Interviewer: How does a binder grip a site where greasy side chains lie among charges of both signs? It has to cover the former without stranding the latter away from water. That is the problem posed by the HD-GYP domain of 3'3'-cGAMP-specific phosphodiesterase 3 from Vibrio cholerae serotype O1.

The target is: DDAYLECIVTAFGKIVDAKSPYTAGHSERVAVYTDLIARQLAISDADRIWLRRAALLHDIGKLGVSNAILDKPGKLDEAEWRAVQAHAAYTEQILYKLSPFKTLARMAGAHHEKLDGTGYPRGVNGDEISLMTRIITTADIFDALSAERPYRAAMPIDKALAIMEENLHTAIDPECFAALKKALNLLPDEYTQLPH

The starting nanobody is: EVQLVESGGGVVQPGGSLRLSCAASGFILSTNNDYWYRQAAGIERELIASIKSDGSTDYVDSVKGRFTISRDNSENTMYLQMNSLRAEDTGLYYCASKEPKPIVFYRIYVTYWGQGTLVTVSS

The two are predicted to dock like this:
């Protein structure tokens, strides 16, 4: 039932996030931002439940990637890049084999595809990337910029949003970005620093 | 708080010297590639000097031999020593620091910018 599925999804999200110091709490924050964006875009309650689950599971494929690469502090060479890119395909493969989550496989595995066709794992273009995936991508990038990292303090929201704006129409869907900004403006003052 | 702050700008006569400072907070300069840019009135911002994470340096031809970029890792501060200044060196000087690893494997790179410090070389 749904309570059982929520336990499984939460546990997998925590397992993935524990793999690397760069991902502490990441999956949960991405799920929060994903839902905030989806609400602004009037995504149905039923679809938001599955979208949240996809967001929590989007990085499960990182379990198949070496920590020597995931945790490398410096520049990745091309071979290391190819290795890390495999996590998107692994996410799709893992979820496809899990019966209750099979419908999420493509959505979650496509989160690194880019609107201009330069993403991975398939290199599809914007017409082939679902709105649900584009929401997850937007939330994922926002968390990566704004969250505290081993090498830097949490980035102020306005600086994170400025970097995202430079990447509209390539990595980031403009409608999803606008929805994110609207959602952030509606948050109470006690959320001037986003959850970590 | 994540930021870069430049200082040391001012007015100097031709042939004079200035030392610009760029202090980083909230992140580490030595793990990044760090840069000085300048912008004269009516001209696009130009890169003039760089110091990579491995310590190697590069300069645009117009400043070679006159400017020296350096980094003090214990103070998390980058410097630009400017000697033999000329009128054409007048402009706003910006420091920048670029993370060598992109965010969340999207090939989106984060660059931090300072606010700029004014250098005026005039008689």
């Amino acid at each position: 039932d749904d309570a059982y599925l929520e336990c499984i999804v939460t546990a997998f999200g925590k397992i993935v996030d524990a793999k690397s110091p760069y991902t502490a709490g990441h999956s949960e924050r991405v799920a929060v931002y994903t839902d905030l964006i989806a609400r602004q875009l009037a995504i149905s309650d039923a679809d938001r439940i599955w979208l949240r689950r996809a967001a929590l599971l989007h990085d499960i494929g990182k379990l198949g990637v070496s920590n020597a690469i995931l945790d490398k502090p410096g520049k990745l060479d091309e071979a290391e890049w190819r290795a890390v890119q495999a996590h998107a395909a692994y996410t799709e493969q893992i979820l496809y084999k899990l019966s209750p989550f099979k419908t999420l496989a493509r959505m979650a595995g496509a989160h690194h595809e880019k609107l201009d066709g330069t993403g991975y794992p398939r290199g599809v273009n914007g017409d082939e990337i679902s709105l649900m995936t584009r929401i997850i991508t937007t939330a994922d990038i926002f968390d990566a910029l704004s969250a505290e990292r081993p090498y830097r303090a949490a980035m102020p929201i306005d600086k994170a949003l400025a970097i995202m704006e430079e990447n509209l129409h390539t990595a980031i869907d403009p409608e999803c970005f606008a929805a994110l900004k609207k959602a952030l403006n509606l948050l109470p003052d006690e959320y001037t620093q986003l959850p970590h | 708080e994540v930021q870069l702050v430049e200082s040391g700008g001012g007015v100097v006569q031709p042939g004079g010297s200035l030392r610009l400072s760029c202090a980083a907070s909230g992140f580490i300069l030595s793990t990044n590639n760090d840069y000085w840019y300048r912008q004269a009135a009516g001209i696009e911002r130009e890169l003039i000097a760089s110091i990579k994470s491995d310590g190697s340096t590069d300069y645009v031809d117009s400043v070679k031999g006159r400017f020296t970029i350096s980094r003090d890792n214990s103070e998390n501060t980058m410097y630009l020593q400017m000697n033999s200044l000329r009128a054409e060196d007048t402009g706003l000087y910006y420091c920048a620091s670029k993370e060598p690893k992109p965010i969340v494997f999207y090939r989106i790179y984060v660059t931090y910018w300072g606010q700029g410090t004014l250098v005026t070389v005039s008689s």

Designer: Every structure here is computed, and every outcome comes from comparing predicted interfaces rather than from measurement. Numbering runs sequentially along each chain, without an antibody scheme. Mutations are always in the binder, and each design faces the best so far, called the reference.

Interviewer: Would a design with I to L at position 108, in CDR3, outcompete the starting reference?

Designer: Plausibly not; they are predicted to be evenly matched, so isoleucine stays. It rests against target I141 and N167, whereas leucine, equally greasy but differently branched, only grazes target L145 and I163.

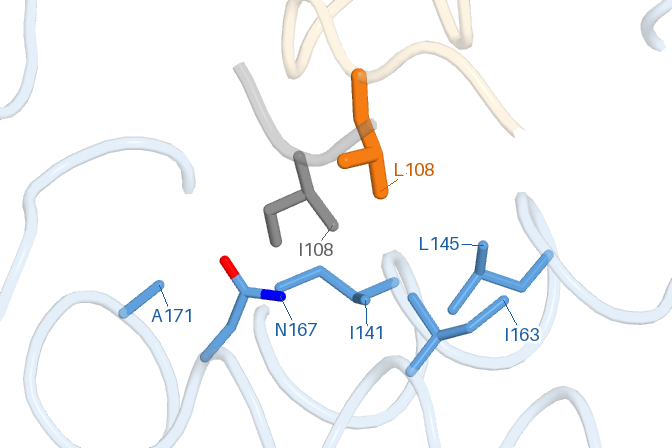
I to L at position 108 near target I141 and N167, with the old side chain gray, the new one orange and target residues blue. These views use one predicted model apiece and draw its polar contacts as dashes; the discussion ignores those that don't recur across predictions.

Interviewer: With F to W at position 105, is binding predicted to be tighter?

Designer: No, just as tight. Phenylalanine lies among target K62, L70, L76, W81 and V84. The larger ring keeps only the last three, with no apparent benefit.

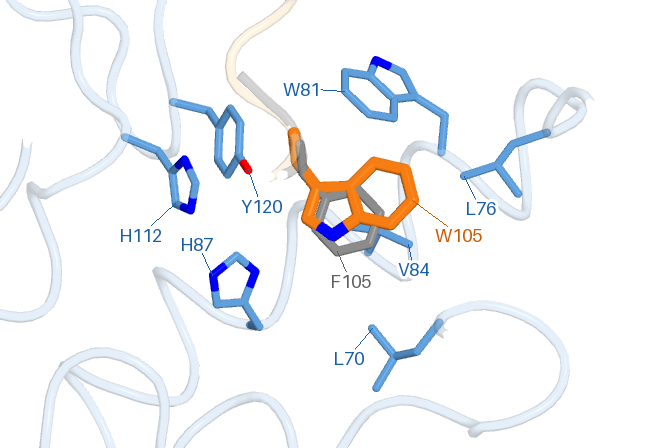
F to W at position 105, with target L76, W81 and V84.

Interviewer: What does R to I at position 107 do to affinity?

Designer: Nothing meaningful, by prediction. Isoleucine still touches target W81 but loses the salt bridge to target E78, which suggests that bridge adds little.

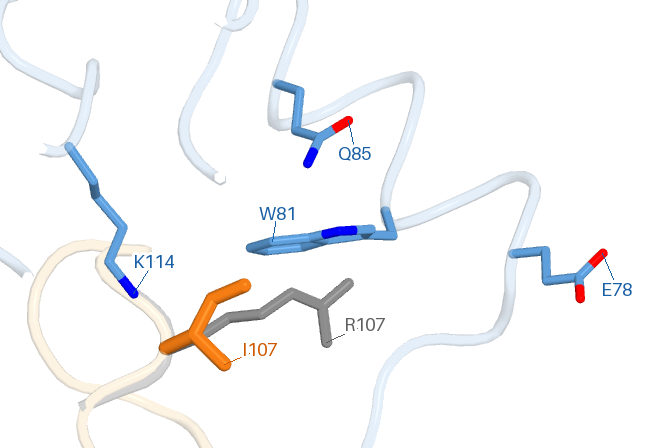
R to I at position 107, with target E78 and W81.

Interviewer: Would F to P at position 105 outcompete the reference?

Designer: Yes, it is predicted to, and it becomes the reference. Proline trades the ring's contacts for target H112 and Y120, keeping the backbone hydrogen bond to Y120. Its rigidity may suit this version of the loop.

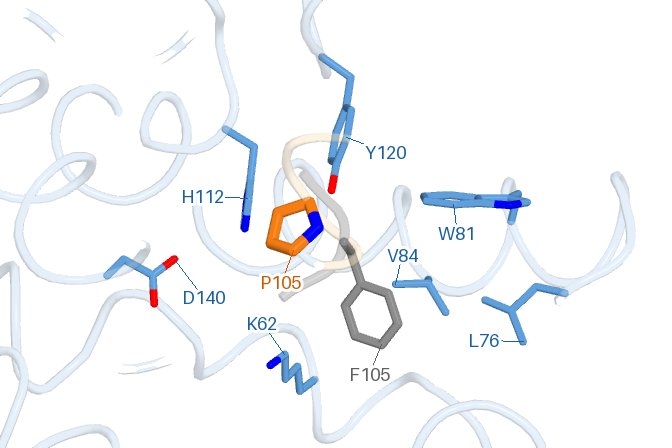
F to P at position 105, with target W81, H112 and Y120.

Interviewer: Take V to D at position 104, P to F at 105, R to E at 107 and I to L at 108. Does that design bind more tightly?

Designer: Yes, in the prediction, and all four carry forward. Binder D104 exchanges valine's contacts with target W81 and V84 for target A144 and a salt bridge to K62, despite nearing the target's acidic D59 and D140. Binder E107 pairs with target K114, binder F105 regains its pocket, and binder L108 touches target N167. Charge pairing may help, but no mutation can be credited alone.

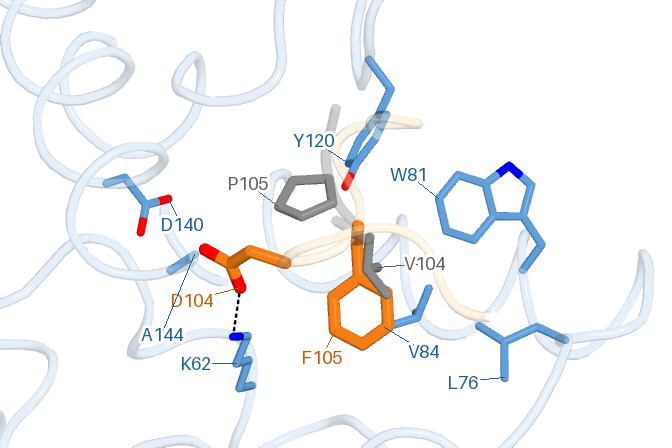
P to F at position 105 and V to D at 104, with target K62, W81 and D140.

Interviewer: How does D to Q at position 104 affect affinity?

Designer: Predicted affinity holds steady, so aspartate stays. Glutamine replaces the salt bridge with hydrogen bonds to target H26 and K62. Relief from the nearby acids may offset the lost attraction.

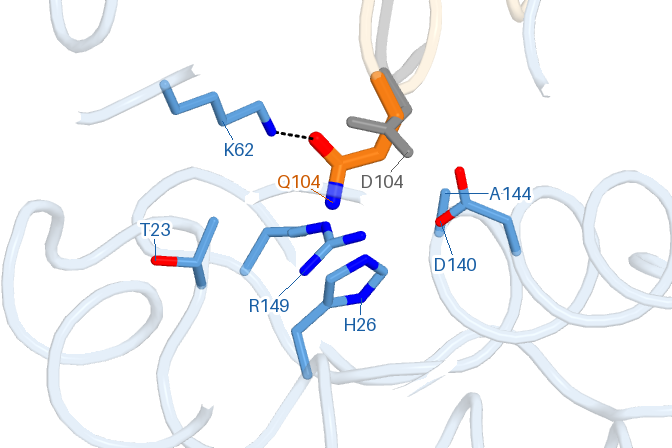
D to Q at position 104, with target H26, K62 and D140.

Interviewer: Would L to D at position 29, in CDR1, with I to G at 103 beat the reference?

Designer: No, it is expected to lose. Binder I103 leans on target A144 and L145, which glycine hardly reaches. Position 29 goes from no steady contact to brushing target K75, and the pose shifts. Lost packing and a floppier loop are possible causes.

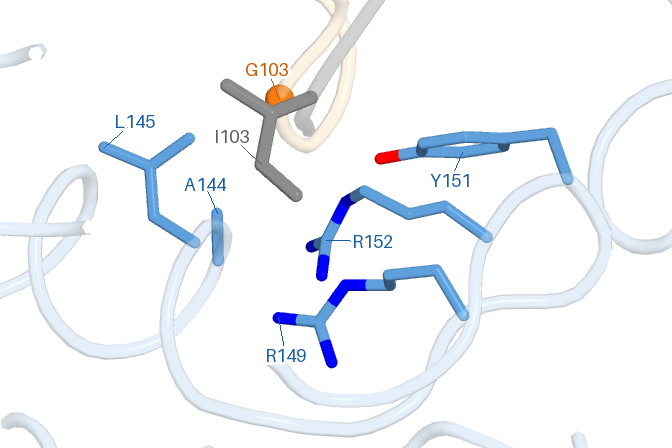
I to G at position 103, with target A144 and L145.

Interviewer: Does P to L at position 100 with I to V at 103 give tighter binding?

Designer: Yes, tighter as modelled, and this is the new reference. Leucine gives up proline's contact with target G74, while valine retains target A144 and L145. The binder resettles, with its D104 pairing with target R149 and its L108 reaching target I141. The gain may lie in that rearrangement.

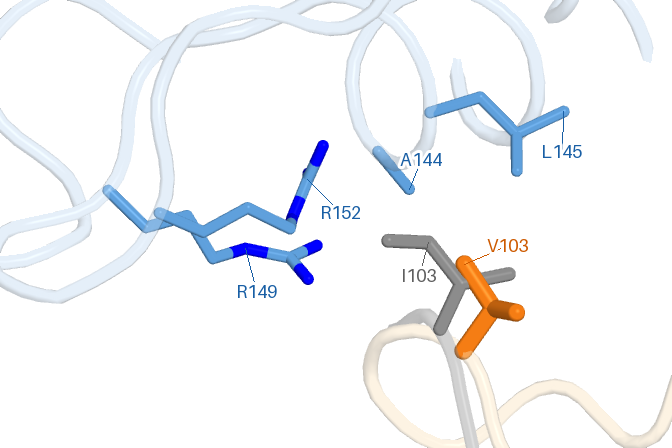
I to V at position 103, with target A144, L145 and R149.

Interviewer: What do Y to N at position 109 and V to D at 110 do to affinity?

Designer: They lower predicted affinity. Position 109 loses its backbone hydrogen bond to target N167. Aspartate keeps valine's contact with target I163 and pairs with target K159, but the pose shifts and the bridge to target R149 goes.

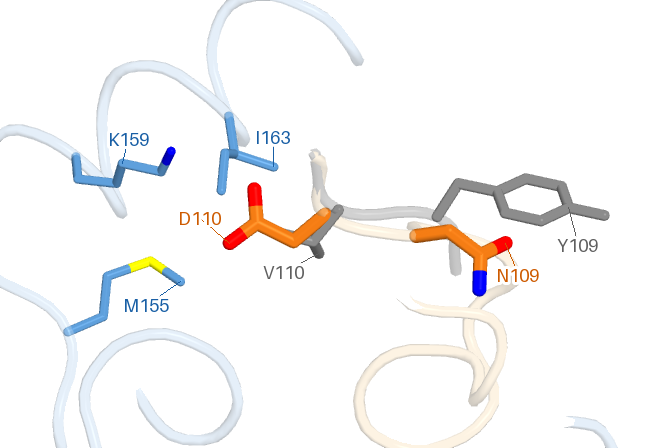
V to D at position 110 and Y to N at 109, with target K159 and I163 and the old binder laid onto the new pose.

Interviewer: Would F to H at position 105 outcompete the reference?

Designer: Plausibly not; the prediction is a tie. Histidine keeps only target V84 among the ring's neighbours, but the backbone hydrogen bonds to target H112 and Y120 survive. They may matter more than filling the pocket.

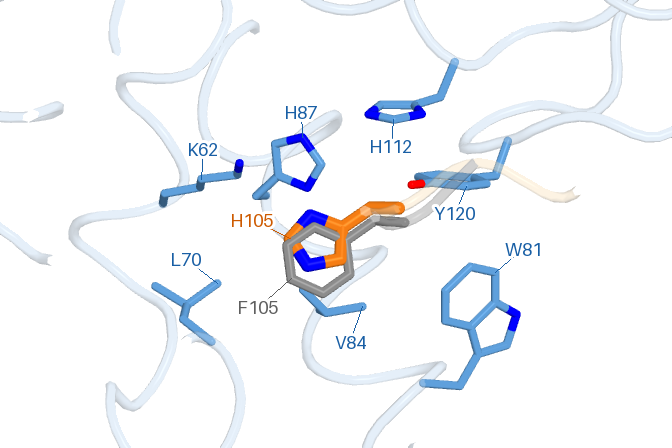
F to H at position 105, with target V84, H112 and Y120.

Interviewer: Does Y to S at position 106 tighten binding?

Designer: No, computed binding is just as tight. Tyrosine contacts target H112, T137 and I141 and hydrogen bonds to target D140 and the H111 backbone. Serine merely hydrogen bonds to H112. The contacts don't explain why so much can go.

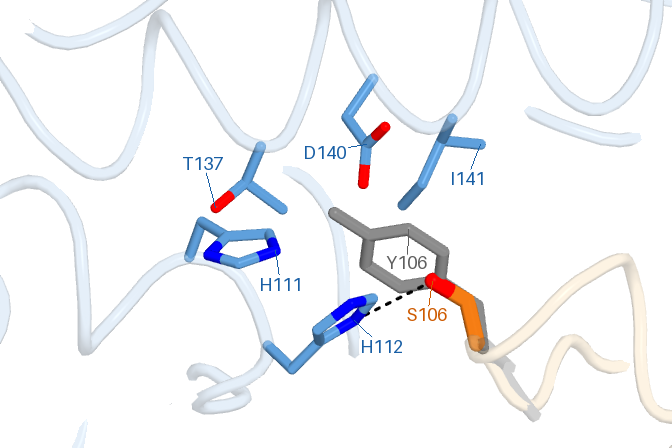
Y to S at position 106, with target H111, H112 and D140.

Interviewer: What happens to affinity with N to D at position 33, D to N at 34, D to N at 104 and E to G at 107?

Designer: Nothing meaningful is predicted, so the reference stands. Neither CDR1 position has a steady contact before or after. In a shifted pose, binder N104 swaps the bridge to target R149 for hydrogen bonds to target K62 and D140, while glycine only skims target W81 and K114. Gains and losses may cancel.

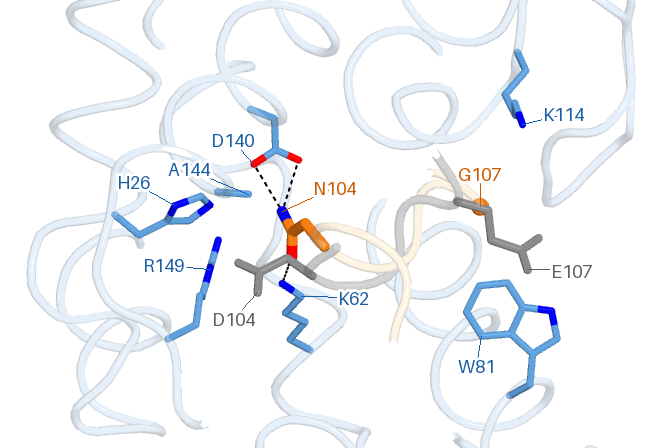
D to N at position 104 and E to G at 107, with target K62, W81 and D140.

Interviewer: Would F to P at position 105 with E to R at 107 win against the reference?

Designer: No, it is predicted to lose. Proline drops target K62, L70 and L76 and the backbone bond to target H112. Arginine pairs with target E78, but the backbone bond to target K114 goes and the pose shifts. Proline helps in the starting loop, so either its value depends on context or arginine carries the cost.

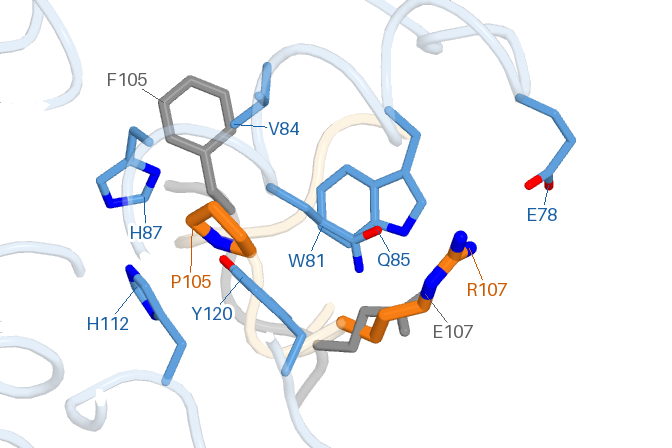
F to P at position 105 and E to R at 107, with target E78, W81 and H112.

Interviewer: With P to R at position 102, does the binder hold more tightly?

Designer: Yes, it is predicted to, and arginine carries forward. Proline has no steady contact here, whereas arginine lies against target W81 and forms a salt bridge with target E78. Either contact, or a freer backbone, could contribute.

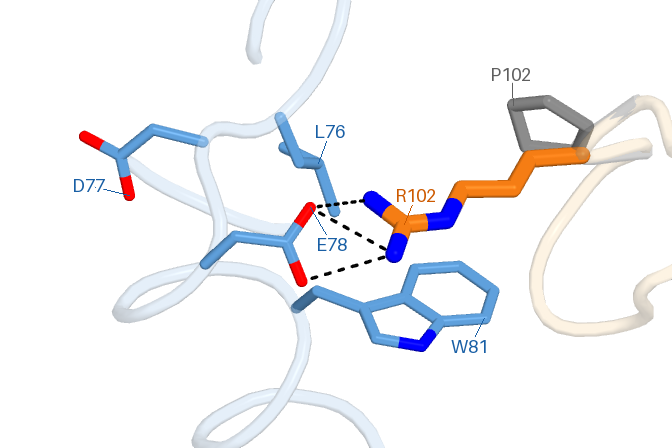
P to R at position 102, with target E78 and W81.

Interviewer: What do D to E at position 104, L to N at 108, Y to M at 109 and T to H at 111 do to affinity?

Designer: They lower it sharply in the prediction. Glutamate leaves target R149 for K62, close to the target's acidic D59 and D140. Position 108 loses target I141, L145 and N167, and position 111 loses its hydrogen bonds to target E166. Methionine trades a backbone bond for packing around target I141, I163 and N167 as the pose shifts. The blame can't be apportioned.

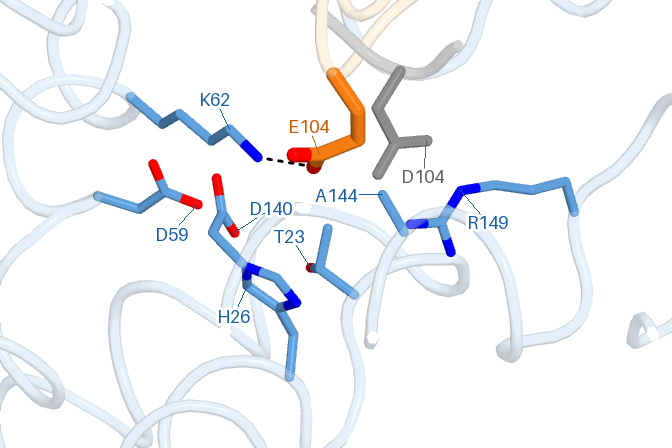
D to E at position 104, with target D59, K62, D140 and R149.

Interviewer: Would Y to R at position 109 outcompete the reference?

Designer: No, the expectation is that it loses. The backbone bond to target N167 remains and arginine adds target T170, while binder V110 slips off target I163. These small changes don't clearly explain the drop.

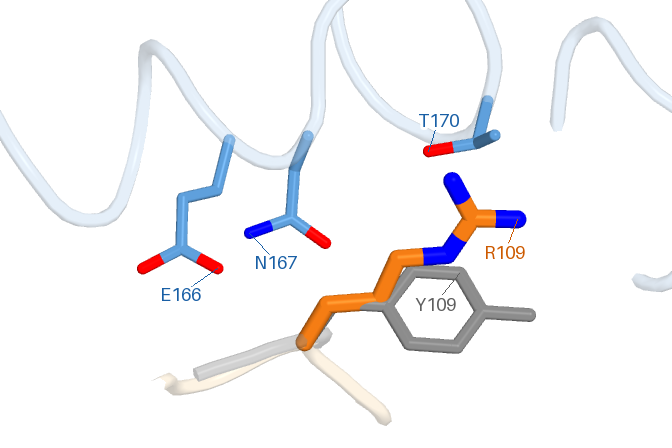
Y to R at position 109, with target N167 and T170.

Interviewer: Does R to D at position 102 make binding tighter?

Designer: No, just as tight as modelled, so arginine stays. Aspartate loses the bridge to target E78 yet still touches target W81. Arginine's advantage over proline therefore seems to come from that contact or from backbone freedom, rather than from charge.

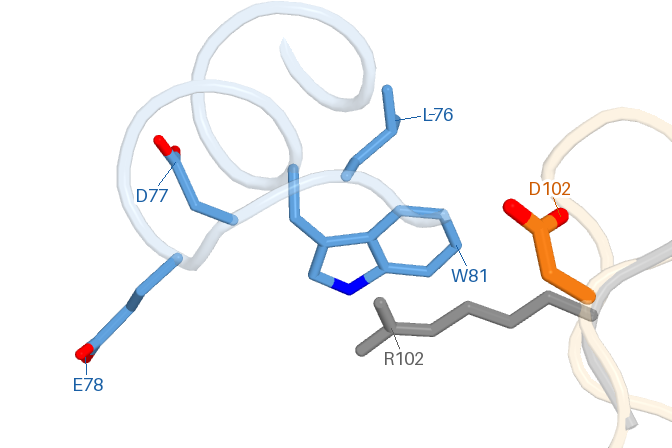
R to D at position 102, with target E78 and W81.

Interviewer: How does affinity respond to R to W at position 102, D to W at 104, F to A at 105 and Y to N at 109?

Designer: It is predicted to fall. The tryptophans touch more of the target but give up the bridges to its E78 and R149. Alanine keeps its backbone bonds while emptying the pocket, and asparagine keeps the backbone bond to target N167. No single cause is isolated.

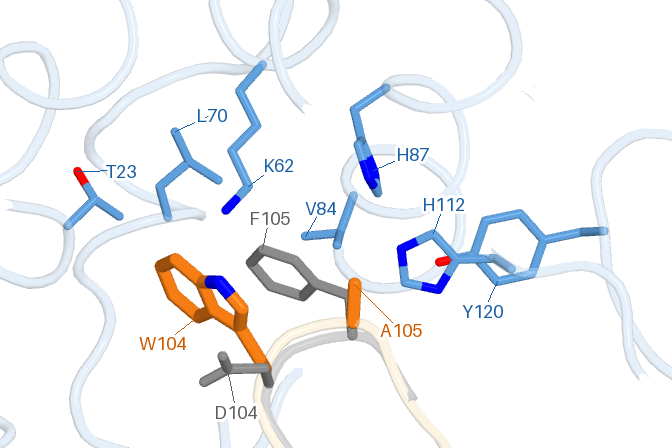
F to A at position 105 and D to W at 104, with target T23, K62 and V84.

Interviewer: Would T to K at position 111 outcompete the reference?

Designer: No, the prediction is that it probably loses. Threonine hydrogen bonds to target E166 through both backbone and side chain, whereas lysine merely rests against it. An opposite charge may be a poor substitute for well-placed hydrogen bonds.

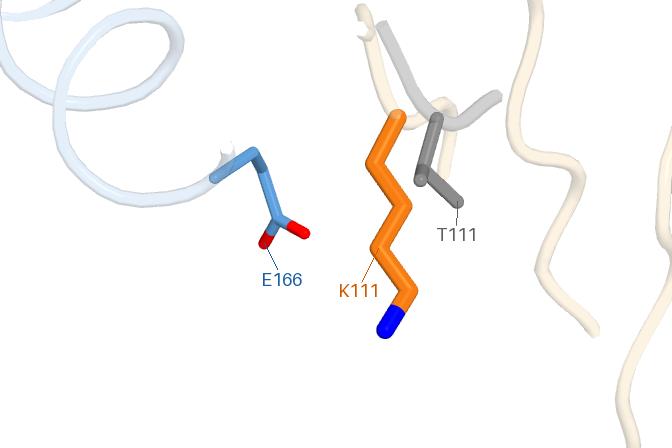
T to K at position 111, with target E166.

Interviewer: Which design comes out best overall?

Designer: The reference that takes in P to R at position 102. It differs from the start by L100, R102, V103, D104, E107 and L108, and is predicted to bind far better, with moderate confidence in the modelled interface.

Its sequence is: EVQLVESGGGVVQPGGSLRLSCAASGFILSTNNDYWYRQAAGIERELIASIKSDGSTDYVDSVKGRFTISRDNSENTMYLQMNSLRAEDTGLYYCASKELKRVDFYELYVTYWGQGTLVTVSS

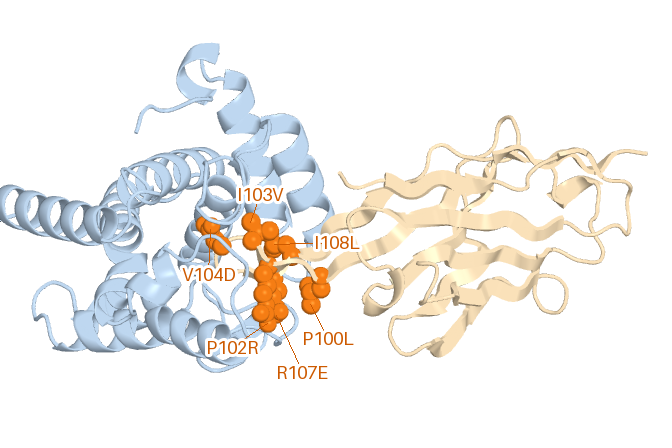
The final complex, with the target pale blue, the binder pale orange and side chains that differ from the start as orange spheres.

Interviewer: So what does this target want from a binder?

Designer: The predictions favor an interface carried by CDR3 positions 102 to 111. They favor a residue at 102 that reaches target W81, with either charge, and a compact greasy one at 103 against target A144 and L145. Position 104 suits aspartate or a neutral amide among the target's mixed charges. At 105, phenylalanine or histidine preserves the backbone bonds to target H112 and Y120, while 106 and 107 tolerate quite different side chains.

Further along, they favor aliphatic residues at 108 and 110 against target I141 and I163, tyrosine at 109, and threonine at 111 for target E166. They argue against arginine at 109 and probably lysine at 111. Glycine at 103, tryptophan or glutamate at 104, alanine at 105 and polar residues at 108 or 110 also deserve caution, though each appears only alongside other mutations.